# Mutations in a minibinder against a DNA-deoxyinosine glycosylase

The site on this DNA-deoxyinosine glycosylase from Gammaproteobacteria poses a mixed chemical problem. A binder must cover the exposed nonpolar side chains of a helix while accommodating the acidic, basic and backbone groups around them. All structures and binding effects described here came from computation, and none was measured.

Target sequence: MSSELLTGLAPIIGTRPRLLLLGSMPGAASLLEQRYYAHPRNLFWPFMQQLFGIPVELGYQQRCQWLTAQGIALWDVIAHCERPGSLDSAIKKSSVICNAIPQLLEAEPQIRKICFNGAKAAEEFKRHLLPLLKHRTDIKYVQLPSSSPAHASQSKEQKLELWAKALG

Starting design, a 76-residue minibinder: VPRRLTKAEILLTLDPDELEEYAEWYAPISENREQDAREARRAYRELRRRAARSGSDDAPTRRRLRALERLAARLQ

Predicted complex (target, then binder):
């Protein structure tokens, strides 16, 4: 049987990003729509409205332009994987192929902060990419509670406070 | 380099709960409704074909077929 690998999204990078926000692998809605955080119950875009005034009613391209104007780049850790279903827990670890994040960080050396949207992103980054970045002692790493509707352990307000501290 | 999956193929990776949820919320955000409806119908036909070959007529498969049919209808 041939391997059926999902492929993540291209990164969204502005002119001089200061911060890279990484998820693990886009959810099904995001892959189907080819838009970051497309699920209607994902808190990411509502958080960007609260933090930066980006209206959730704007078209996606305009929202991304506002976001990159804040110096925030978007990507995911995983470029390809097998995942039956849409949850991070379903990612088959042996199938993971990571994005070329070390090359991005070399091209954009002013990125000095990496924020992880959820624990799976942080876990996969630590496992696969962090060993390649030991020379970049200037980068600060912050794990954030997931914006996904599947993550219910903290209230929306508790998550927003942590997101504001990290992205602000 | 892995082959990029089509939208129909991605829909077929979803379980019944995920497909039902997607069918509920997708139409407002679709930017190409006719093409998206075709992809949903293609996923429906493929799932039905797989079920016929395996002799499967279980509740999860019936739920997935109904969800794909609903998705296609809402995109029309």
């Amino acid at each position: 049987m041939s391997s059926e690998l999902l492929t993540g999204l291209a990164p969204i990078i502005g002119t001089r990003p200061r911060l890279l926000l990484l998820g693990s692998m886009p959810g099904a809605a995001s892959l189907l729509e080819q838009r970051y955080y497309a699920h209607p119950r994902n808190l990411f875009w509502p958080f960007m409205q609260q933090l930066f005034g980006i209206p959730v009613e704007l078209g996606y391209q305009q929202r991304c332009q506002w976001l990159t104007a804040q110096g925030i780049a978007l990507w995911d850790v995983i470029a390809h994987c097998e995942r039956p279903g849409s949850l991070d827990s379903a990612i088959k670890k042996s199938s993971v192929i990571c994005n070329a994040i070390p090359q991005l960080l070399e091209a954009e050396p002013q990125i000095r902060k990496i924020c992880f949207n959820g624990a799976k992103a942080a876990e996969e980054f630590k496992r696969h990419l962090l060993p390649l970045l030991k020379h970049r002692t200037d980068i600060k790493y912050v794990q954030l509670p997931s914006s996904s509707p599947a993550h219910a352990s903290q209230s929306k307000e508790q998550k927003l406070e942590l997101w504001a501290k990290a992205l602000g | 380099v892995p082959r990029r999956l089509t939208k129909a193929e991605i829909l077929l990776t979803l379980d019944p709960d995920e497909l039902e949820e997607y069918a509920e919320w997708y139409a407002p955000i679709s930017e190409n409704r006719e093409q998206d409806a075709r992809e949903a119908r293609r996923a429906y036909r493929e799932l039905r074909r797989r079920a016929a070959r395996s002799g499967s007529d279980d509740a999860p498969t019936r739920r997935r077929l109904r969800a794909l049919e609903r998705l296609a209808a809402r995109l029309q």

In the starting model, the binder's first helix lay against target Leu32, and its second ran past target Glu33, His39 and Pro40. Each variant was made from the running best and compared with it. All mutations were in the binder.

## Leu5Gln

Leu5, in the binder's N-terminal loop, packed against target Glu4 and Leu5. The glutamine variant scored level with the starting design and was not kept. Gln5 lay against target Leu6 instead, suggesting that this position tolerated a polar side chain of similar size.

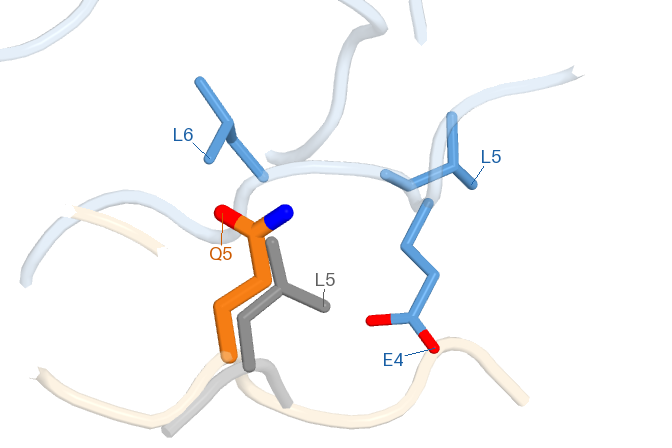
Leu5Gln beside target Glu4, Leu5 and Leu6, with the old side chain gray, the new one orange and target residues blue. Only one of the repeated predictions is pictured each time, with dashes for its possible hydrogen bonds; the discussion ignores those that don't recur across predictions.

## Glu21Arg and Ile29Val

In the second helix, Glu21 hydrogen-bonded to target His39 and formed a salt bridge with Arg41, while Ile29 contacted target Glu33 and Arg35. The variant scored far below the running best. No reliable binding pose emerged. Placing a positive charge opposite Arg41 was a plausible cause, but neither mutation was tested alone.

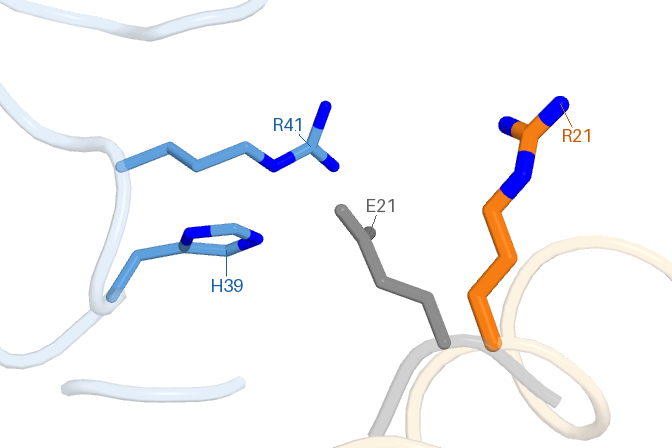
Glu21Arg with target His39 and Arg41.

## Leu14Glu

Leu14, in the loop between the first two helices, rested on target Ala28. Glutamate was predicted to destabilize the complex severely. The binder could not be placed with confidence, probably because burying a carboxylate against a methyl group costs hydration and offers no polar partner.

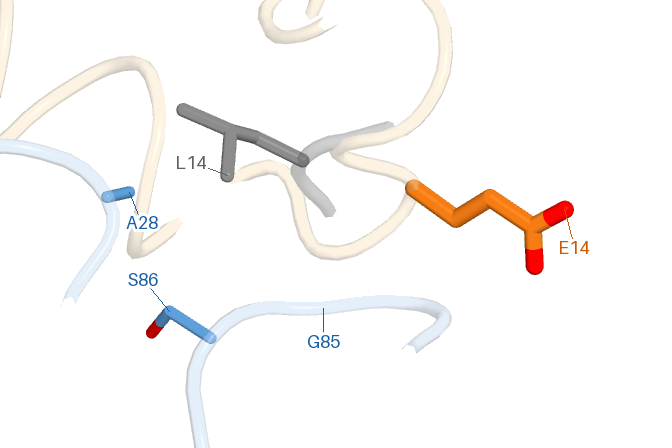
Leu14Glu laid onto the earlier design's pose, with target Ala28, Gly85 and Ser86.

## Leu14Ile

The same leucine on target Ala28 was next changed to its isomer. This variant scored about the same as the running best and was set aside. Ile14 preserved the nonpolar contact, although binder Arg4 lost its packing on target Thr7, and Glu18 its packing on target Gly85.

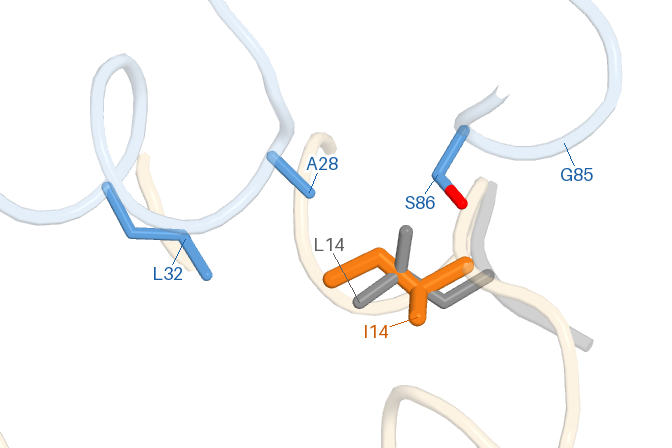
Leu14Ile with target Ala28, Leu32, Gly85 and Ser86.

## Asp15Thr

Asp15, the next loop residue, had no consistent contact with the target. Threonine was predicted to stabilize the complex, and the variant became the running best. Thr15 only grazed target Gly85, too little to explain the gain. An effect on the loop's shape or charge was possible.

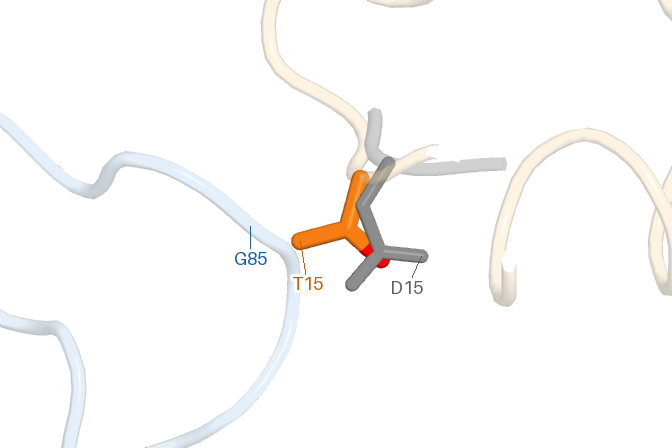
Asp15Thr near target Gly85.

## Ile10Leu

Ile10, in the first helix, packed against target Leu31 and Leu32. Leucine scored below it. Both contacts survived and binder Glu21 gained packing on target His39, but Leu14 lost contact with target Ala28. The altered branching may have changed how the helix sat.

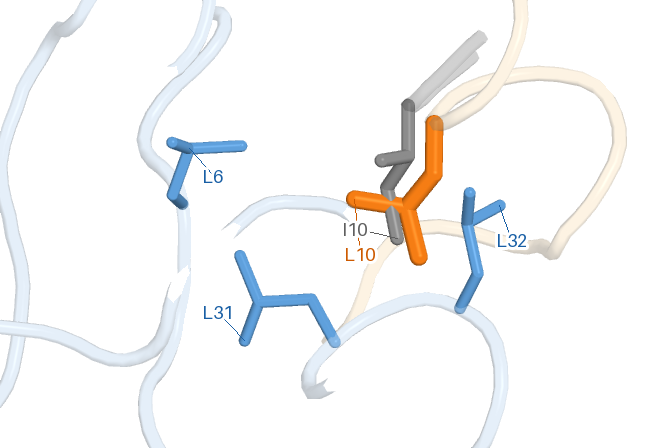
Ile10Leu with target Leu6, Leu31 and Leu32.

## Tyr22Trp

Tyr22, in the second helix, lay against target Leu32. Tryptophan was predicted to destabilize the complex. It reached target Ala29 as well as Leu32, but binder Leu14 came away from target Ala28, suggesting that the larger ring disturbed neighboring packing.

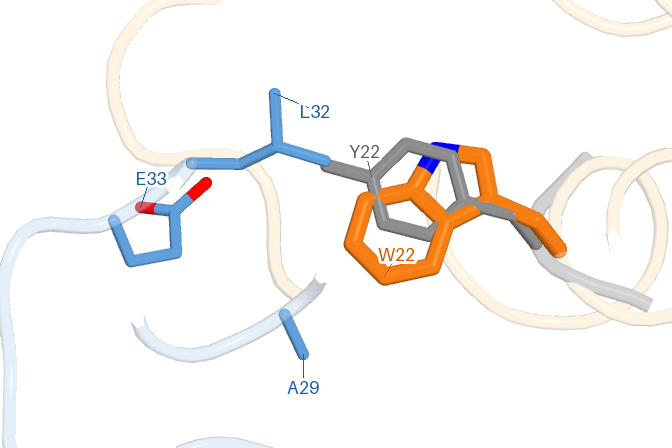
Tyr22Trp with target Ala29, Leu32 and Glu33.

## Leu14Pro and Tyr22Pro

Prolines replaced Leu14 and Tyr22, which covered target Ala28 and Leu32, respectively. The variant scored far below the running best and had no dependable pose. Proline restricts the backbone and cannot donate a helical hydrogen bond, so distortion may have compounded the loss of nonpolar surface. The individual effects were not separated.

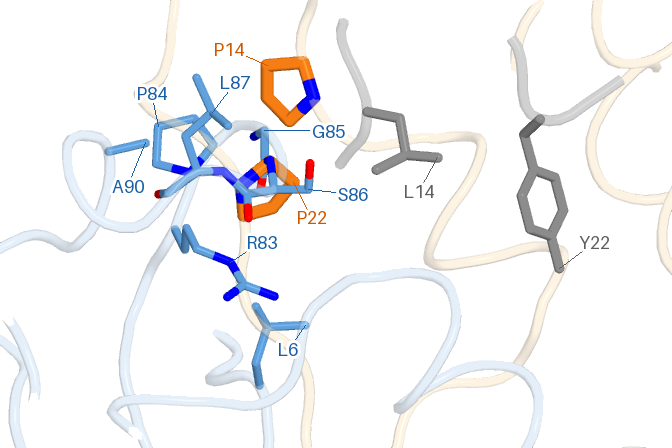
Leu14Pro and Tyr22Pro laid onto the earlier design's pose, with target Leu6, Arg83 to Leu87, and Ala90.

## Tyr26Phe and Ile29Arg

In the second helix, Tyr26 packed against and hydrogen-bonded to target Glu33, which Ile29 now only brushed. The double mutant scored above the running best and replaced it. Phe26 retained the packing without the hydrogen bond, Arg29 reached target Pro40, and binder Glu21 gained packing on target His39. Arginine's long aliphatic stem may have helped, although this variant could not divide the credit.

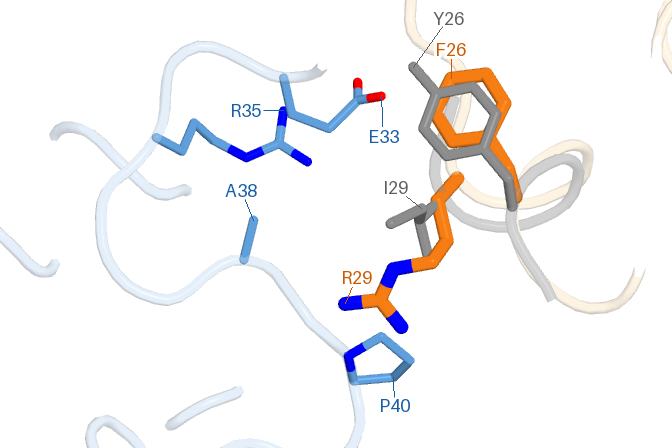
Tyr26Phe and Ile29Arg with target Glu33, Arg35, Ala38 and Pro40.

## Arg4Ala and Phe26Trp

Arg4, in the N-terminal loop, lightly touched target Thr7, Gly8 and Gln34, and Phe26 packed on target Glu33. Together the mutations were predicted to destabilize the complex greatly. Ala4 grazed only Thr7. Trp26 stayed on Glu33, but a hydrogen bond from binder Tyr22 to that glutamate disappeared. Crowding by the indole, loss of the arginine, or both could have been responsible.

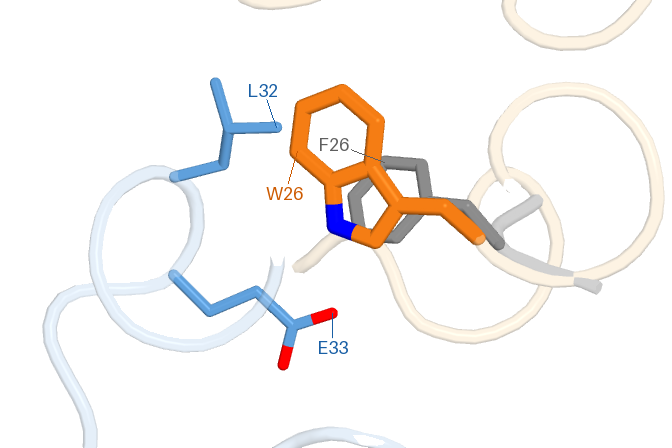
Phe26Trp with target Leu32 and Glu33.

## Leu14Ile and Arg29Ile

Isoleucine replaced both Leu14, on target Ala28, and Arg29, on target Pro40. The result scored below the running best. Ile14 only skimmed target Ala28 and Gly85, and Ile29 had no lasting contact, so looser packing at either site could have contributed.

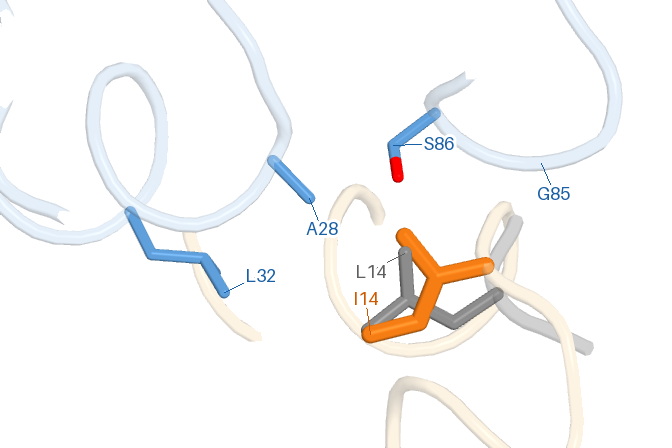
Leu14Ile with target Ala28, Leu32, Gly85 and Ser86.

## Ile10Leu and Arg29Ile

This variant changed Ile10, on target Leu32, along with Arg29, on target Pro40. It scored far below the running best. Leu10 touched target Leu31 and Leu32, while Ile29 found no steady partner. Binder Leu5 and Glu21 lost their packing on target Leu5 and His39, and binder Asp36 approached the like-charged target Glu33. Several disturbances probably added up.

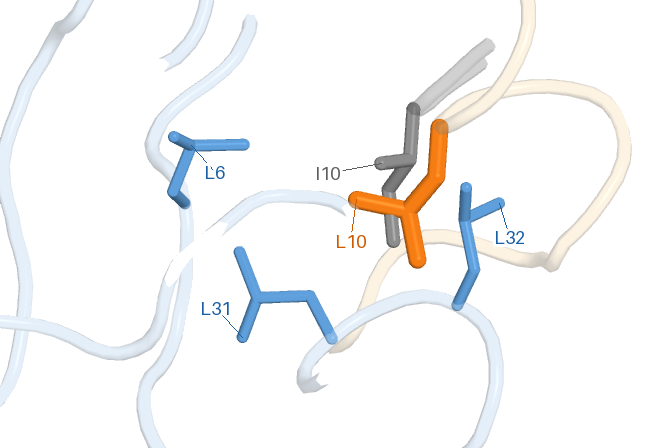
Ile10Leu with target Leu6, Leu31 and Leu32.

## Leu5Trp

Binder Leu5, against target Glu4 and Leu5, was enlarged to tryptophan. A large destabilization of the complex was predicted. Yet Trp5 spread over target Ser3 through Leu6 and hydrogen-bonded to the backbone of target Leu5. These contacts did not explain the loss, though the bulky ring may have fitted poorly where glutamine had been tolerated.

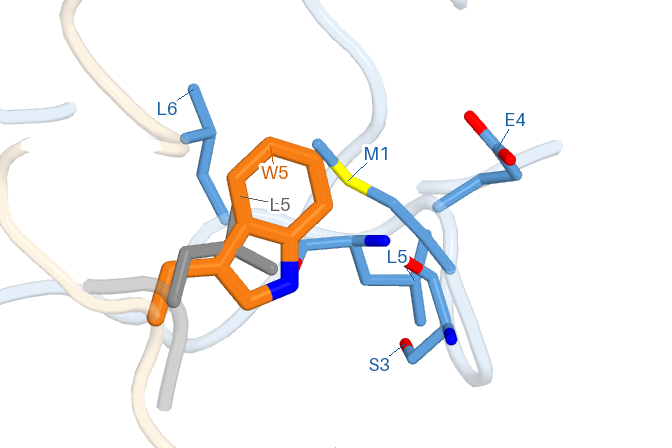
Leu5Trp with target Met1 and Ser3 to Leu6.

## Leu14Ile in the Thr15/Phe26/Arg29 background

Leu14, still on target Ala28, was changed alone. This time isoleucine scored below leucine. It made only glancing contact with target Ala28 and Gly85, whereas it had packed on Ala28 in the starting design. Its fit apparently depended on the rest of the binder.

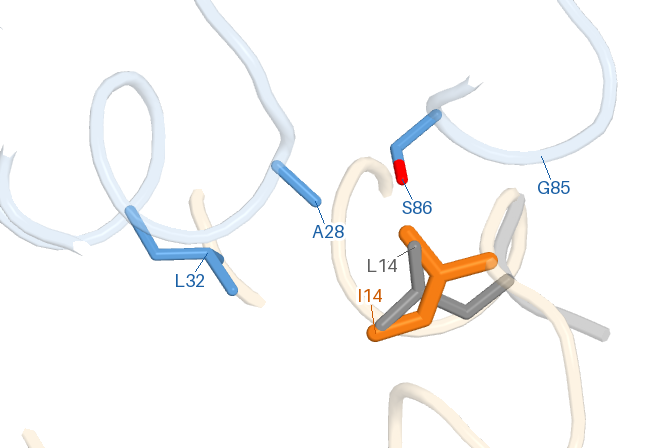
Leu14Ile with target Ala28, Leu32, Gly85 and Ser86.

## Ile10Leu in the Thr15/Phe26/Arg29 background

Ile10, against target Leu32, was also changed alone. Leucine was again predicted to destabilize the complex. It added contact with target Leu31, but binder Leu5 lost its packing on target Leu5. Every Leu10 variant gave up packing elsewhere, suggesting that isoleucine's shape positioned the binder better.

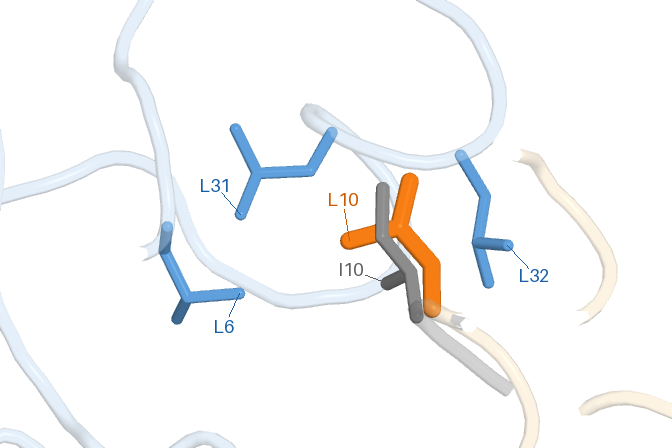
Ile10Leu with target Leu6, Leu31 and Leu32.

## Pro28Ser

Pro28, late in the second helix, made no steady target contact. The serine variant scored below the running best. Ser28 also lacked a partner, but binder Trp25 gained packing on target Glu33 and Tyr22 lost its hydrogen bond to it. Proline may have helped to position these aromatic residues.

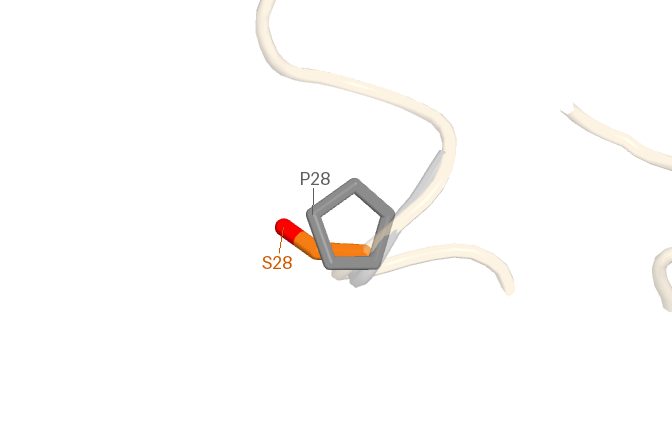
Pro28Ser, with no target residue close enough to be drawn.

## Arg29Ile

Arg29, on target Pro40, was reverted with Phe26 left in place. The reversion was predicted to destabilize the complex. Ile29 kept no regular contact, probably because it was too short to reach Pro40. This isolated a contribution from Arg29, while the separate effect of Tyr26Phe remained unknown.

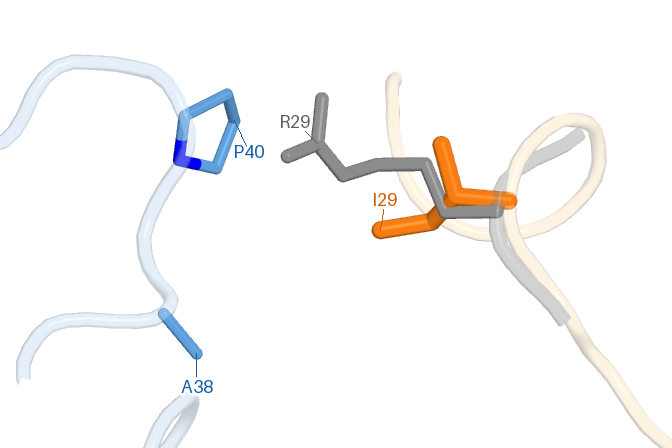
Arg29Ile with target Ala38 and Pro40.

## Trp25Met

Trp25, in the second helix, spanned target Ala29 and Pro40. Methionine scored below it. Met25 touched target His39 and Pro40, and binder Phe26 took up contact with Ala29, but binder Glu31 lost its salt bridge with target Arg35. The flexible chain probably filled this space less well than the broad indole.

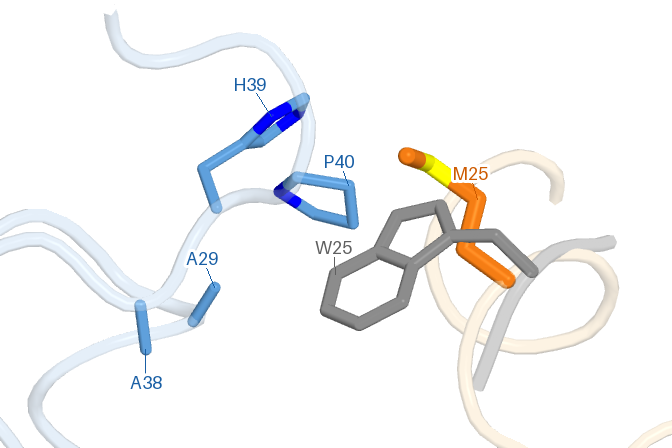
Trp25Met with target Ala29, Ala38, His39 and Pro40.

## The best design

The best design carried Asp15Thr, Tyr26Phe and Ile29Arg. It scored far above the starting design, and its interface was predicted with confidence.

Final sequence: VPRRLTKAEILLTLTPDELEEYAEWFAPRSENREQDAREARRAYRELRRRAARSGSDDAPTRRRLRALERLAARLQ

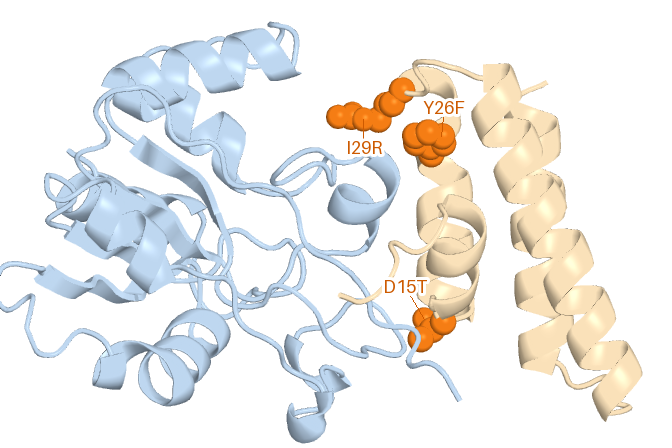
The whole final complex, with the target pale blue, the binder pale orange and side chains that differ from the start shown as orange spheres.

## What the predictions favor at this site

The predictions favored closely fitted nonpolar side chains on the target's helix: binder Ile10 and Tyr22 on Leu32, Leu14 on Ala28, and Trp25 across Ala29 and Pro40. They also favored the long Arg29 against target Pro40 and threonine over aspartate at binder position 15. Phenylalanine sufficed at position 26, against target Glu33.

Polar contacts surrounded this core in the final model. Binder Glu21 paired with target His39 and Arg41, Glu31 with Arg35, Tyr22 with Glu33, and Thr13 and Glu18 with the backbone of Gly85 and Ser86. These appeared worth preserving, although none was tested in isolation.

The predictions argued against a negative charge at binder position 14, tryptophan at 5 or 22, leucine at 10, and serine in place of Pro28. Arg21, Ala4, Trp26 and prolines at 14 and 22 were suspect only as parts of double mutants. Additional contacts were not enough to improve predicted binding, and often came at the expense of existing ones.